# Mutating a nanobody against an Hsp20 family protein

The target is an Hsp20/alpha crystallin family protein from a Calditrichota bacterium: MTDPKHHSLKPATSTSLQLISPVRADLLPRPRYYLVPEVEIIATAQEILLIIDMPGVPDEWLDVVLDRDQLTVEGIVRMPAEIAANERHFFAFRRQFRIEESIDRRKVSGSFRDGELRIHLPRQDGAKPVKIRIK

The starting binder is a 120-residue nanobody: QVQLQESGGGSVQAGGSLRLSCVASGSISRIIARDWYRQAPGKQRELVAGINSYGSTDYGDFVKGRFTISRDNAKNTVYLQMDSLKPEDTAVYYCAAIVLTRRGVITLYWGHGTQVTVSS

In silico complex, binder last:
């Protein structure tokens, strides 16, 4: 069995950041509690990668919005059926990030699997190091 | 695994006060909320009050400012201060702990309950 090596900035992910948003937070009852997700930030010369841990959030209850330089992530956590509660008795993960001007907003992509959200923020070409060959 | 033990229940006349306590022990690090529920005979269990790990609180609509939830993290204890008690508050009161695992599963642990009786 061979493990694939993933270091590419071109995973086979759709524009899931935009496609998941039909169920936006402004259309849902406000959650009883907000949870702060754990985040890992990996910065290279080519991109910034955000790895956001949101266990218990199903795909259809994830909302990711980039508005100007503000990236907002919100995911609703399922409640056990045995809790008889009003429509606000649920939890939501929520975190906001300010995106650097050096990021090419047109190339932002993401994927969500097993409660882990990965957001790729590629740097603009002018912000990347250039190797200069000396003859 | 979380164990919960309620105390402070009893009998009181209408207009009186009681303070319920719930001590948590065991694997408490993943508790995301501590709640009080109540159940009167023939009725469904209903939320009275809750407090999350950040200190944010919520109350059932029937509470109308009469009850206050609080916590003492050093003792792993939550409290329910019940003032201006009415006969309709008569019920068994249960504390609950809500745990969110890293696998994304919400698990609910219940105490054994403590009886509150409010007489006219």
């Amino acid at each position: 069995m061979t493990d694939p090596k993933h270091h590419s900035l071109k995973p086979a992910t759709s524009t899931s950041l935009q496609l998941i948003s039909p169920v936006r937070a402004d259309l849902l009852p406000r959650p009883r509690y907000y949870l702060v997700p754990e985040v890992e930030i990996i910065a290279t010369a080519q991109e910034i990668l955000l790895i956001i841990d949101m266990p218990g959030v199903p795909d259809e209850w994830l909302d990711v919005v980039l508005d100007r330089d503000q990236l907002t992530v919100e995911g609703i956590v399922r409640m056990p059926a045995e809790i008889a509660a009003n429509e606000r008795h649920f939890f939501a993960f929520r975190r906001q990030f300010r995106i650097e001007e050096s990021i090419d907003r047109r190339k932002v992509s993401g994927s969500f699997r097993d409660g882990e959200l990965r957001i790729h923020l590629p740097r603009q070409d002018g912000a990347k190091p250039v190797k200069i060959r000396i003859k | 695994q979380v164990q919960l033990q309620e105390s402070g229940g009893g009998s009181v006349q209408a207009g009186g006060s009681l303070r319920l306590s719930c001590v948590a022990s065991g694997s408490i690090s993943r508790i995301i909320a501590r709640d009080w529920y109540r159940q009167a005979p023939g009725k469904q269990r209903e939320l009275v009050a809750g407090i999350n790990s950040y200190g944010s609180t919520d109350y059932g609509d029937f509470v109308k400012g009469r009850f206050t939830i609080s916590r003492d993290n050093a003792k792993n204890t939550v409290y329910l201060q019940m003032d201006s008690l009415k006969p309709e508050d008569t019920a068994v009161y249960y504390c609950a702990a809500i745990v969110l695992t890293r696998r994304g599963v919400i698990t609910l642990y219940w105490g054994h309950g403590t009886q509150v009786t409010v007489s006219s």

The site combines target strand residues Y33, L35, F91 and F93, a greasy loop stretch at V77, M79 and P80, and helical I83, with charged R32 alongside. The binder meets it with all three CDR loops and some framework. Numbering runs sequentially along each chain, not by an antibody scheme.

All structures and binding outcomes here are computed, not measured. Each design is made from the best one so far, called the parent.

Design 1. I32L changes a CDR1 residue that rests against target F91. Benchmarked against the parent, the variant ranks lower for predicted binding. It has no reliable pose, so its contacts cannot be read. Leucine is the same size as isoleucine but branches farther from the backbone, so shape may matter here.

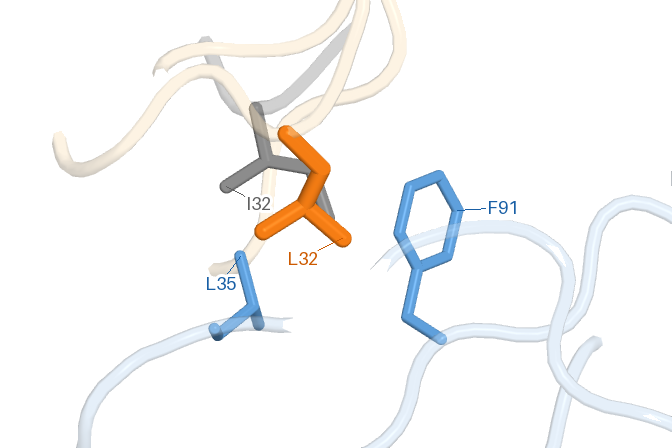
Binder mutation I32L near target L35 and F91, with the old side chain gray, the new one orange and target residues blue. Throughout, dashed lines are the polar contacts of just the one model drawn; the text goes by what most predictions agree on, which may be fewer bonds.

Design 2. D35I/L108N replaces a CDR1 aspartate that forms a salt bridge with target R32 and a CDR3 leucine that lies against target I83. The modeled complex suggests that the pair greatly loosens binding, and no dependable pose emerges. Removing a charge pair and putting a polar amide beside a greasy residue could each be costly, but their effects cannot be separated.

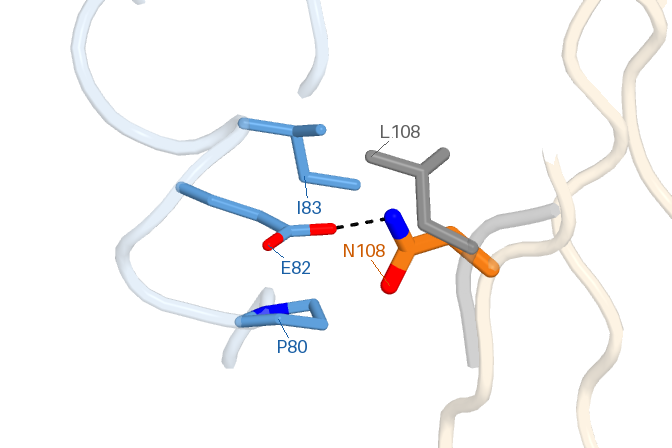
Binder mutation L108N with target P80, E82 and I83.

Design 3. D35Y/I106L alters the same aspartate and a CDR3 isoleucine that contacts target V77, M79 and P80. This binder is expected to hold the target less avidly than the parent, and its placement is uncertain. Tyrosine cannot form the salt bridge, a plausible cause, though neither mutation is tested alone here.

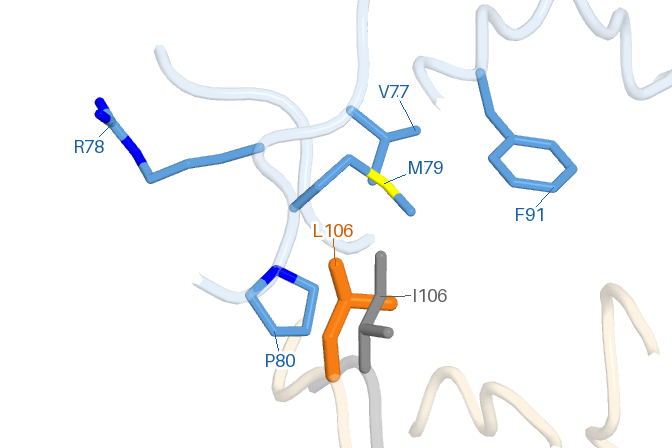
Binder mutation I106L with target V77, R78, M79, P80 and F91.

Design 4. L100V shortens a CDR3 side chain that leans on target F93. Once it is made, the binder is predicted to grip more loosely than the parent. The model settles on no trustworthy pose, but valine may simply fall short of the ring.

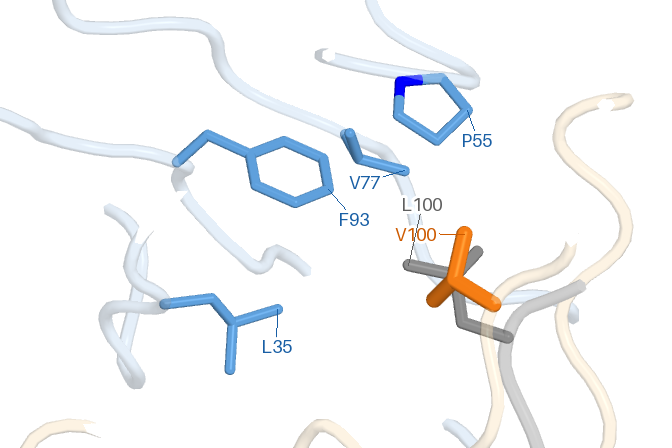
Binder mutation L100V with target L35, P55, V77 and F93.

Design 5. N52I/Y54S changes two CDR2 residues. Binder N52 sits against target Y33, while binder Y54 contacts target L35 and V36 and hydrogen-bonds to the latter's backbone. The variant ranks above the parent for predicted binding and takes its place.

Binder I52 now touches both target Y33 and F91, whereas binder S54 only grazes target Y34. The pose shifts: binder D35 gains a salt bridge with target R88, framework L47 packs against that arginine, and binder D58 hydrogen-bonds to target Y33. Some packing is lost, including that of binder I106 on target V77. Isoleucine probably suits the two aromatic rings, but the smaller serine may also permit the shift.

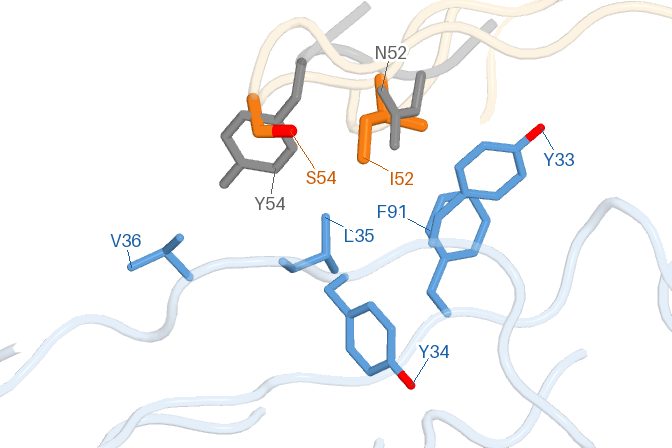
Binder mutations N52I/Y54S with target Y33, Y34, L35, V36 and F91.

Design 6. A33S adds a hydroxyl to a CDR1 residue that now only brushes target F91. The modeled complex suggests tighter binding, and the mutation is carried forward. Binder S33 makes fuller contact with the ring, perhaps by filling a small gap. Its hydroxyl may also help, since later models show it hydrogen-bonding to target R88.

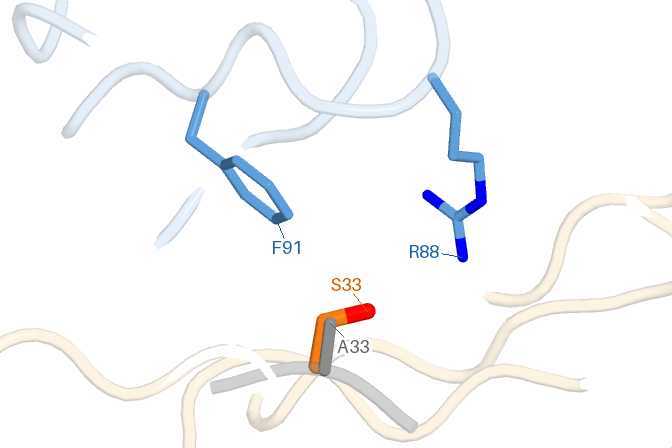
Binder mutation A33S with target R88 and F91.

Design 7. I106L returns on its own, at a CDR3 position that currently touches target M79 and P80. The binder is expected to hold the target more avidly, and it becomes the parent.

Binder L106 keeps both contacts and adds target V77 and I83. Elsewhere, binder I98 gains packing on target R88 and framework W110 on target N86. Leucine's branching seems to fit this greasy patch better. The loss in design 3 may therefore have come from D35Y, although the parent and its pose also differed.

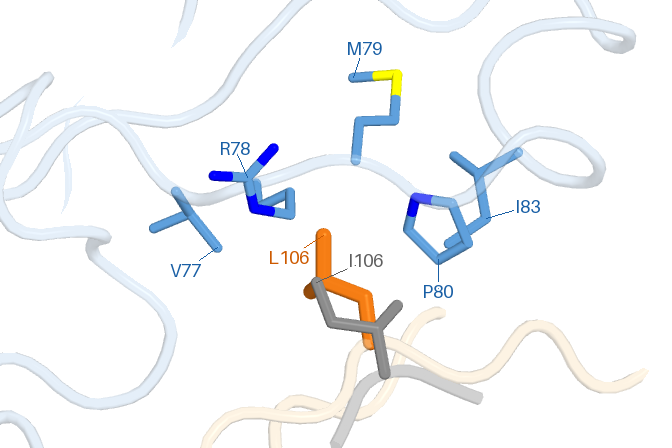
Binder mutation I106L with target V77, R78, M79, P80 and I83.

Design 8. D35E lengthens the CDR1 acid that pairs with target R88. With this mutation, the predicted grip is far looser than the parent's. Binder E35 finds no stable partner and the pose moves, pulling framework Y37 off target N86 and binder I98 off target I83 and R88. The charge is unchanged, so the salt bridge appears to depend on aspartate's exact reach.

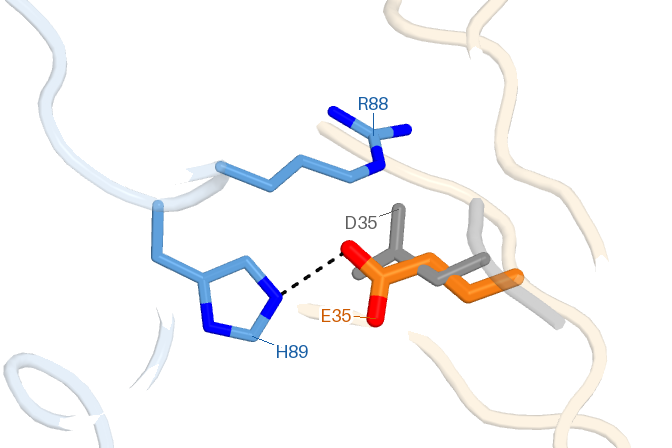
Binder mutation D35E with target R88 and H89.

Design 9. T101Y/G104P changes two CDR3 residues at the rim. Both skim target P55, and the glycine also skims target G56. Against the parent, the variant ranks far lower for predicted binding.

Binder Y101 still hardly touches the target, and binder P104 has no lasting contact. Binder R102 gains a salt bridge with target D53, but binder I98 leaves target R88 and F91, and binder Y37 leaves target N86. Proline may restrict a loop that needs glycine's flexibility, though the tyrosine could contribute too.

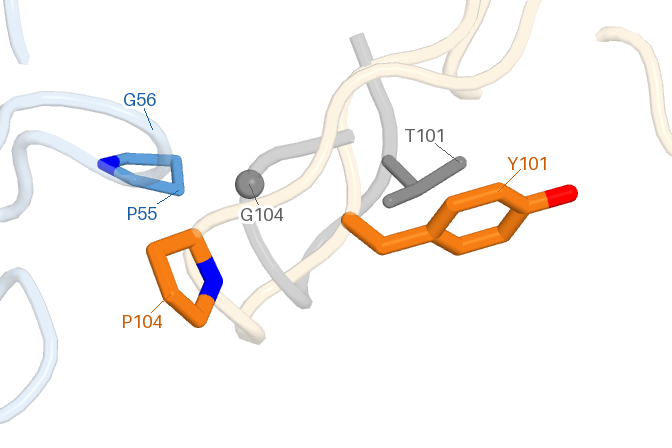
Binder mutations T101Y/G104P with target P55 and G56.

Design 10. L100M/L106Y replaces two CDR3 leucines. Binder L100 contacts target P55, V77 and F93, and binder L106 covers target V77, M79, P80 and I83. The modeled complex suggests that binding loosens.

Binder M100 retains only target P55. Binder Y106 hydrogen-bonds to that proline's backbone and packs against target V77, M79 and F91. The pose shifts, adding contacts with target H89 and D53 but breaking the bonds from binder S33 and D35 to target R88. The longer side chains may push the binder out of register, at a cost the new contacts do not repay.

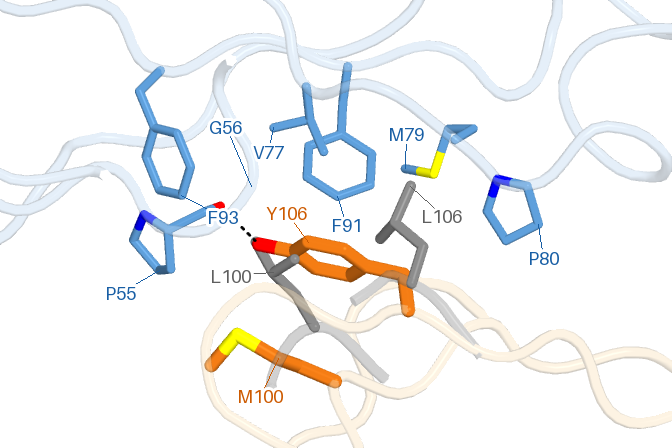
Binder mutations L100M/L106Y with target P55, G56, V77, M79, P80, F91 and F93.

Design 11. D58V/L108Q first removes a CDR2 aspartate that forms a salt bridge with target R32 and both hydrogen-bonds to and packs against target Y33. It also replaces the leucine touching target I83 and N86. This binder is expected to hold the target much less avidly than the parent.

Binder V58 keeps only the packing on target Y33, and binder Q108 keeps only target I83. Binder L47, I52 and W110 lose contacts too. The missing polar bonds are a likely cause, although an amide at 108 again accompanies a loss, as in design 2.

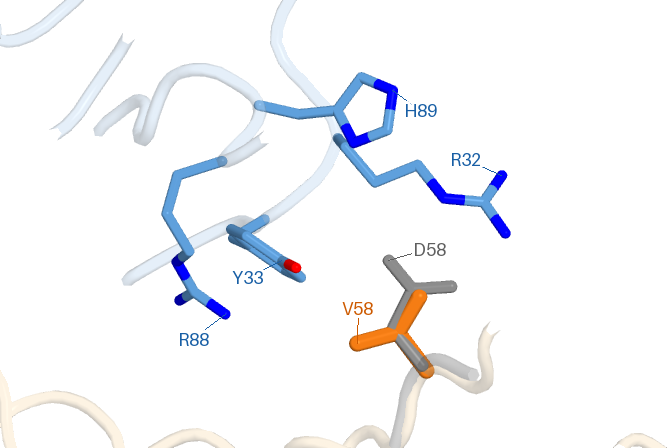
Binder mutation D58V with target R32, Y33, R88 and H89.

Design 12. S53D puts a charge on a CDR2 residue that makes only glancing contact with target L35. After this change, the binder is predicted to grip far more loosely, and no reliable pose is found. Contacts cannot explain so large a loss, but a carboxylate beside a leucine might give up water without gaining a partner.

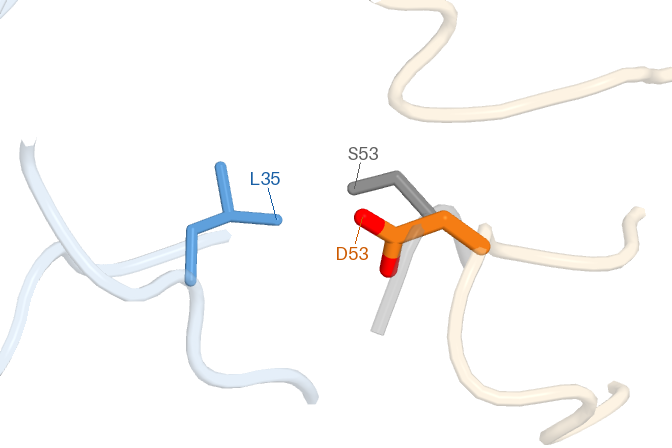
Binder mutation S53D with target L35.

Design 13. T107I/L108M changes adjacent CDR3 residues: the threonine just reaches target I83, and the leucine lies against target I83 and N86. The variant ranks higher than the parent for predicted binding, and both mutations are kept.

Binder I107 remains marginal, binder M108 keeps the same partners, and framework L47 gains packing on target E87. These contacts explain little. Flexible, nonpolar methionine may settle better against the helix, but neither mutation can be credited alone.

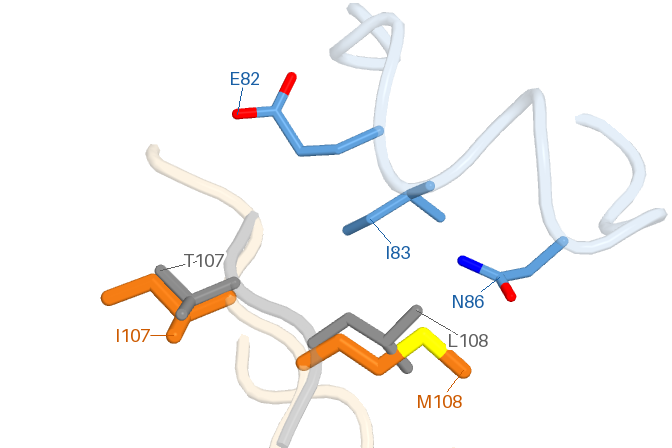
Binder mutations T107I/L108M with target E82, I83 and N86.

Design 14. I52R/D58T replaces the CDR2 isoleucine touching target Y33 and F91 and the aspartate bonded to target R32 and Y33. The modeled complex suggests much looser binding, with no credible pose. The pair removes a negative charge and adds a positive one near target R32, while giving up isoleucine's fit against the rings. Any of these could matter.

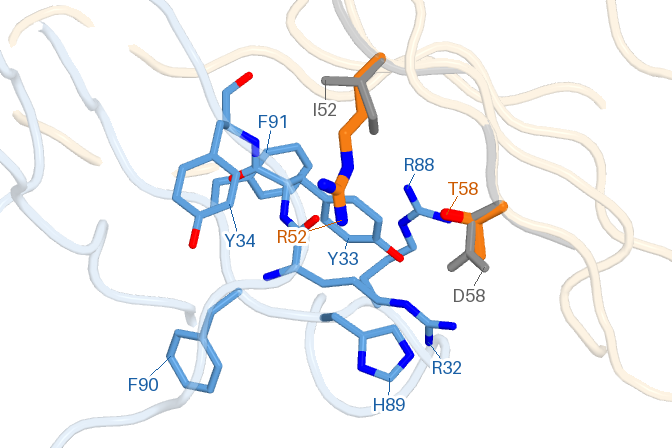
Binder mutations I52R/D58T, laid onto the parent's pose, with target R32, Y33, Y34, R88, H89, F90 and F91.

Design 15. D35S/R102Y changes the aspartate paired with target R88 and a CDR3 arginine that grazes target P55. The binder is expected to hold the target less avidly than the parent.

Binder S35 has no persistent contact, and binder Y102 remains peripheral. Binder S33 loses its hydrogen bond to target R88, while target E87 trades contacts with binder L47 for ones with binder Y37 and I98. Losing the salt bridge is the likelier cause, since every design that replaces binder D35 fares worse.

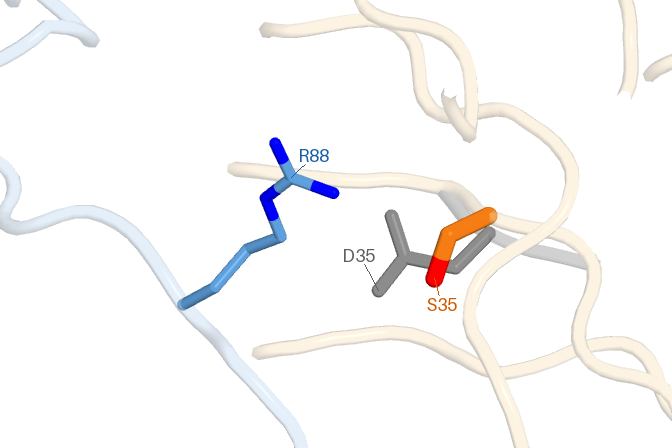
Binder mutation D35S with target R88.

The best binder is design 13, which carries A33S/N52I/Y54S/I106L/T107I/L108M. Its predicted binding is far better than the starting nanobody's, and its interface is modeled with confidence.

Its sequence is: QVQLQESGGGSVQAGGSLRLSCVASGSISRIISRDWYRQAPGKQRELVAGIISSGSTDYGDFVKGRFTISRDNAKNTVYLQMDSLKPEDTAVYYCAAIVLTRRGVLIMYWGHGTQVTVSS

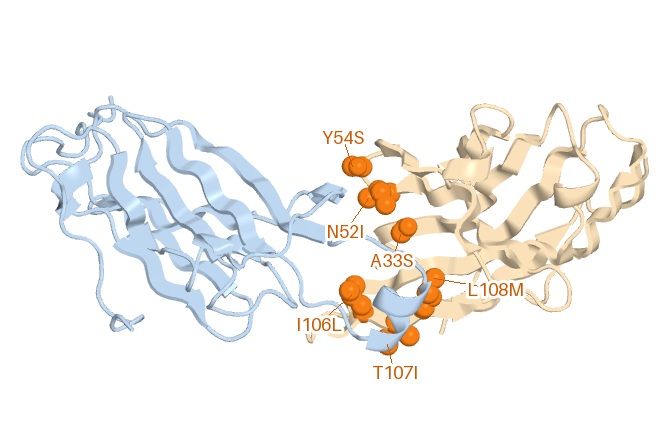
The whole final complex, with the target pale blue, the binder pale orange and side chains that differ from the start as orange spheres.

For this target, the predictions favor aliphatic side chains against its greasy surfaces. Binder I32, I52 and I98 surround target F91, binder L100 reaches target P55, V77 and F93, and binder L106 and M108 meet target I83. Shape counts: isoleucine is preferred at 32, while leucine is preferred at 106 in the final pose.

They also favor two aspartates facing arginines. Binder D35 pairs with target R88, supported by a small serine at 33, and binder D58 bonds to target R32 and Y33. Framework Y37, L47 and W110 complete the interface along target N86 to R88.

The single mutations argue against leucine at binder position 32, a longer acid at 35, a negative charge at 53 and a shorter side chain at 100. With less certainty, the paired mutations argue against removing either aspartate, arginine at 52, proline at 104, longer side chains at 100 and 106, and polar amides at 108.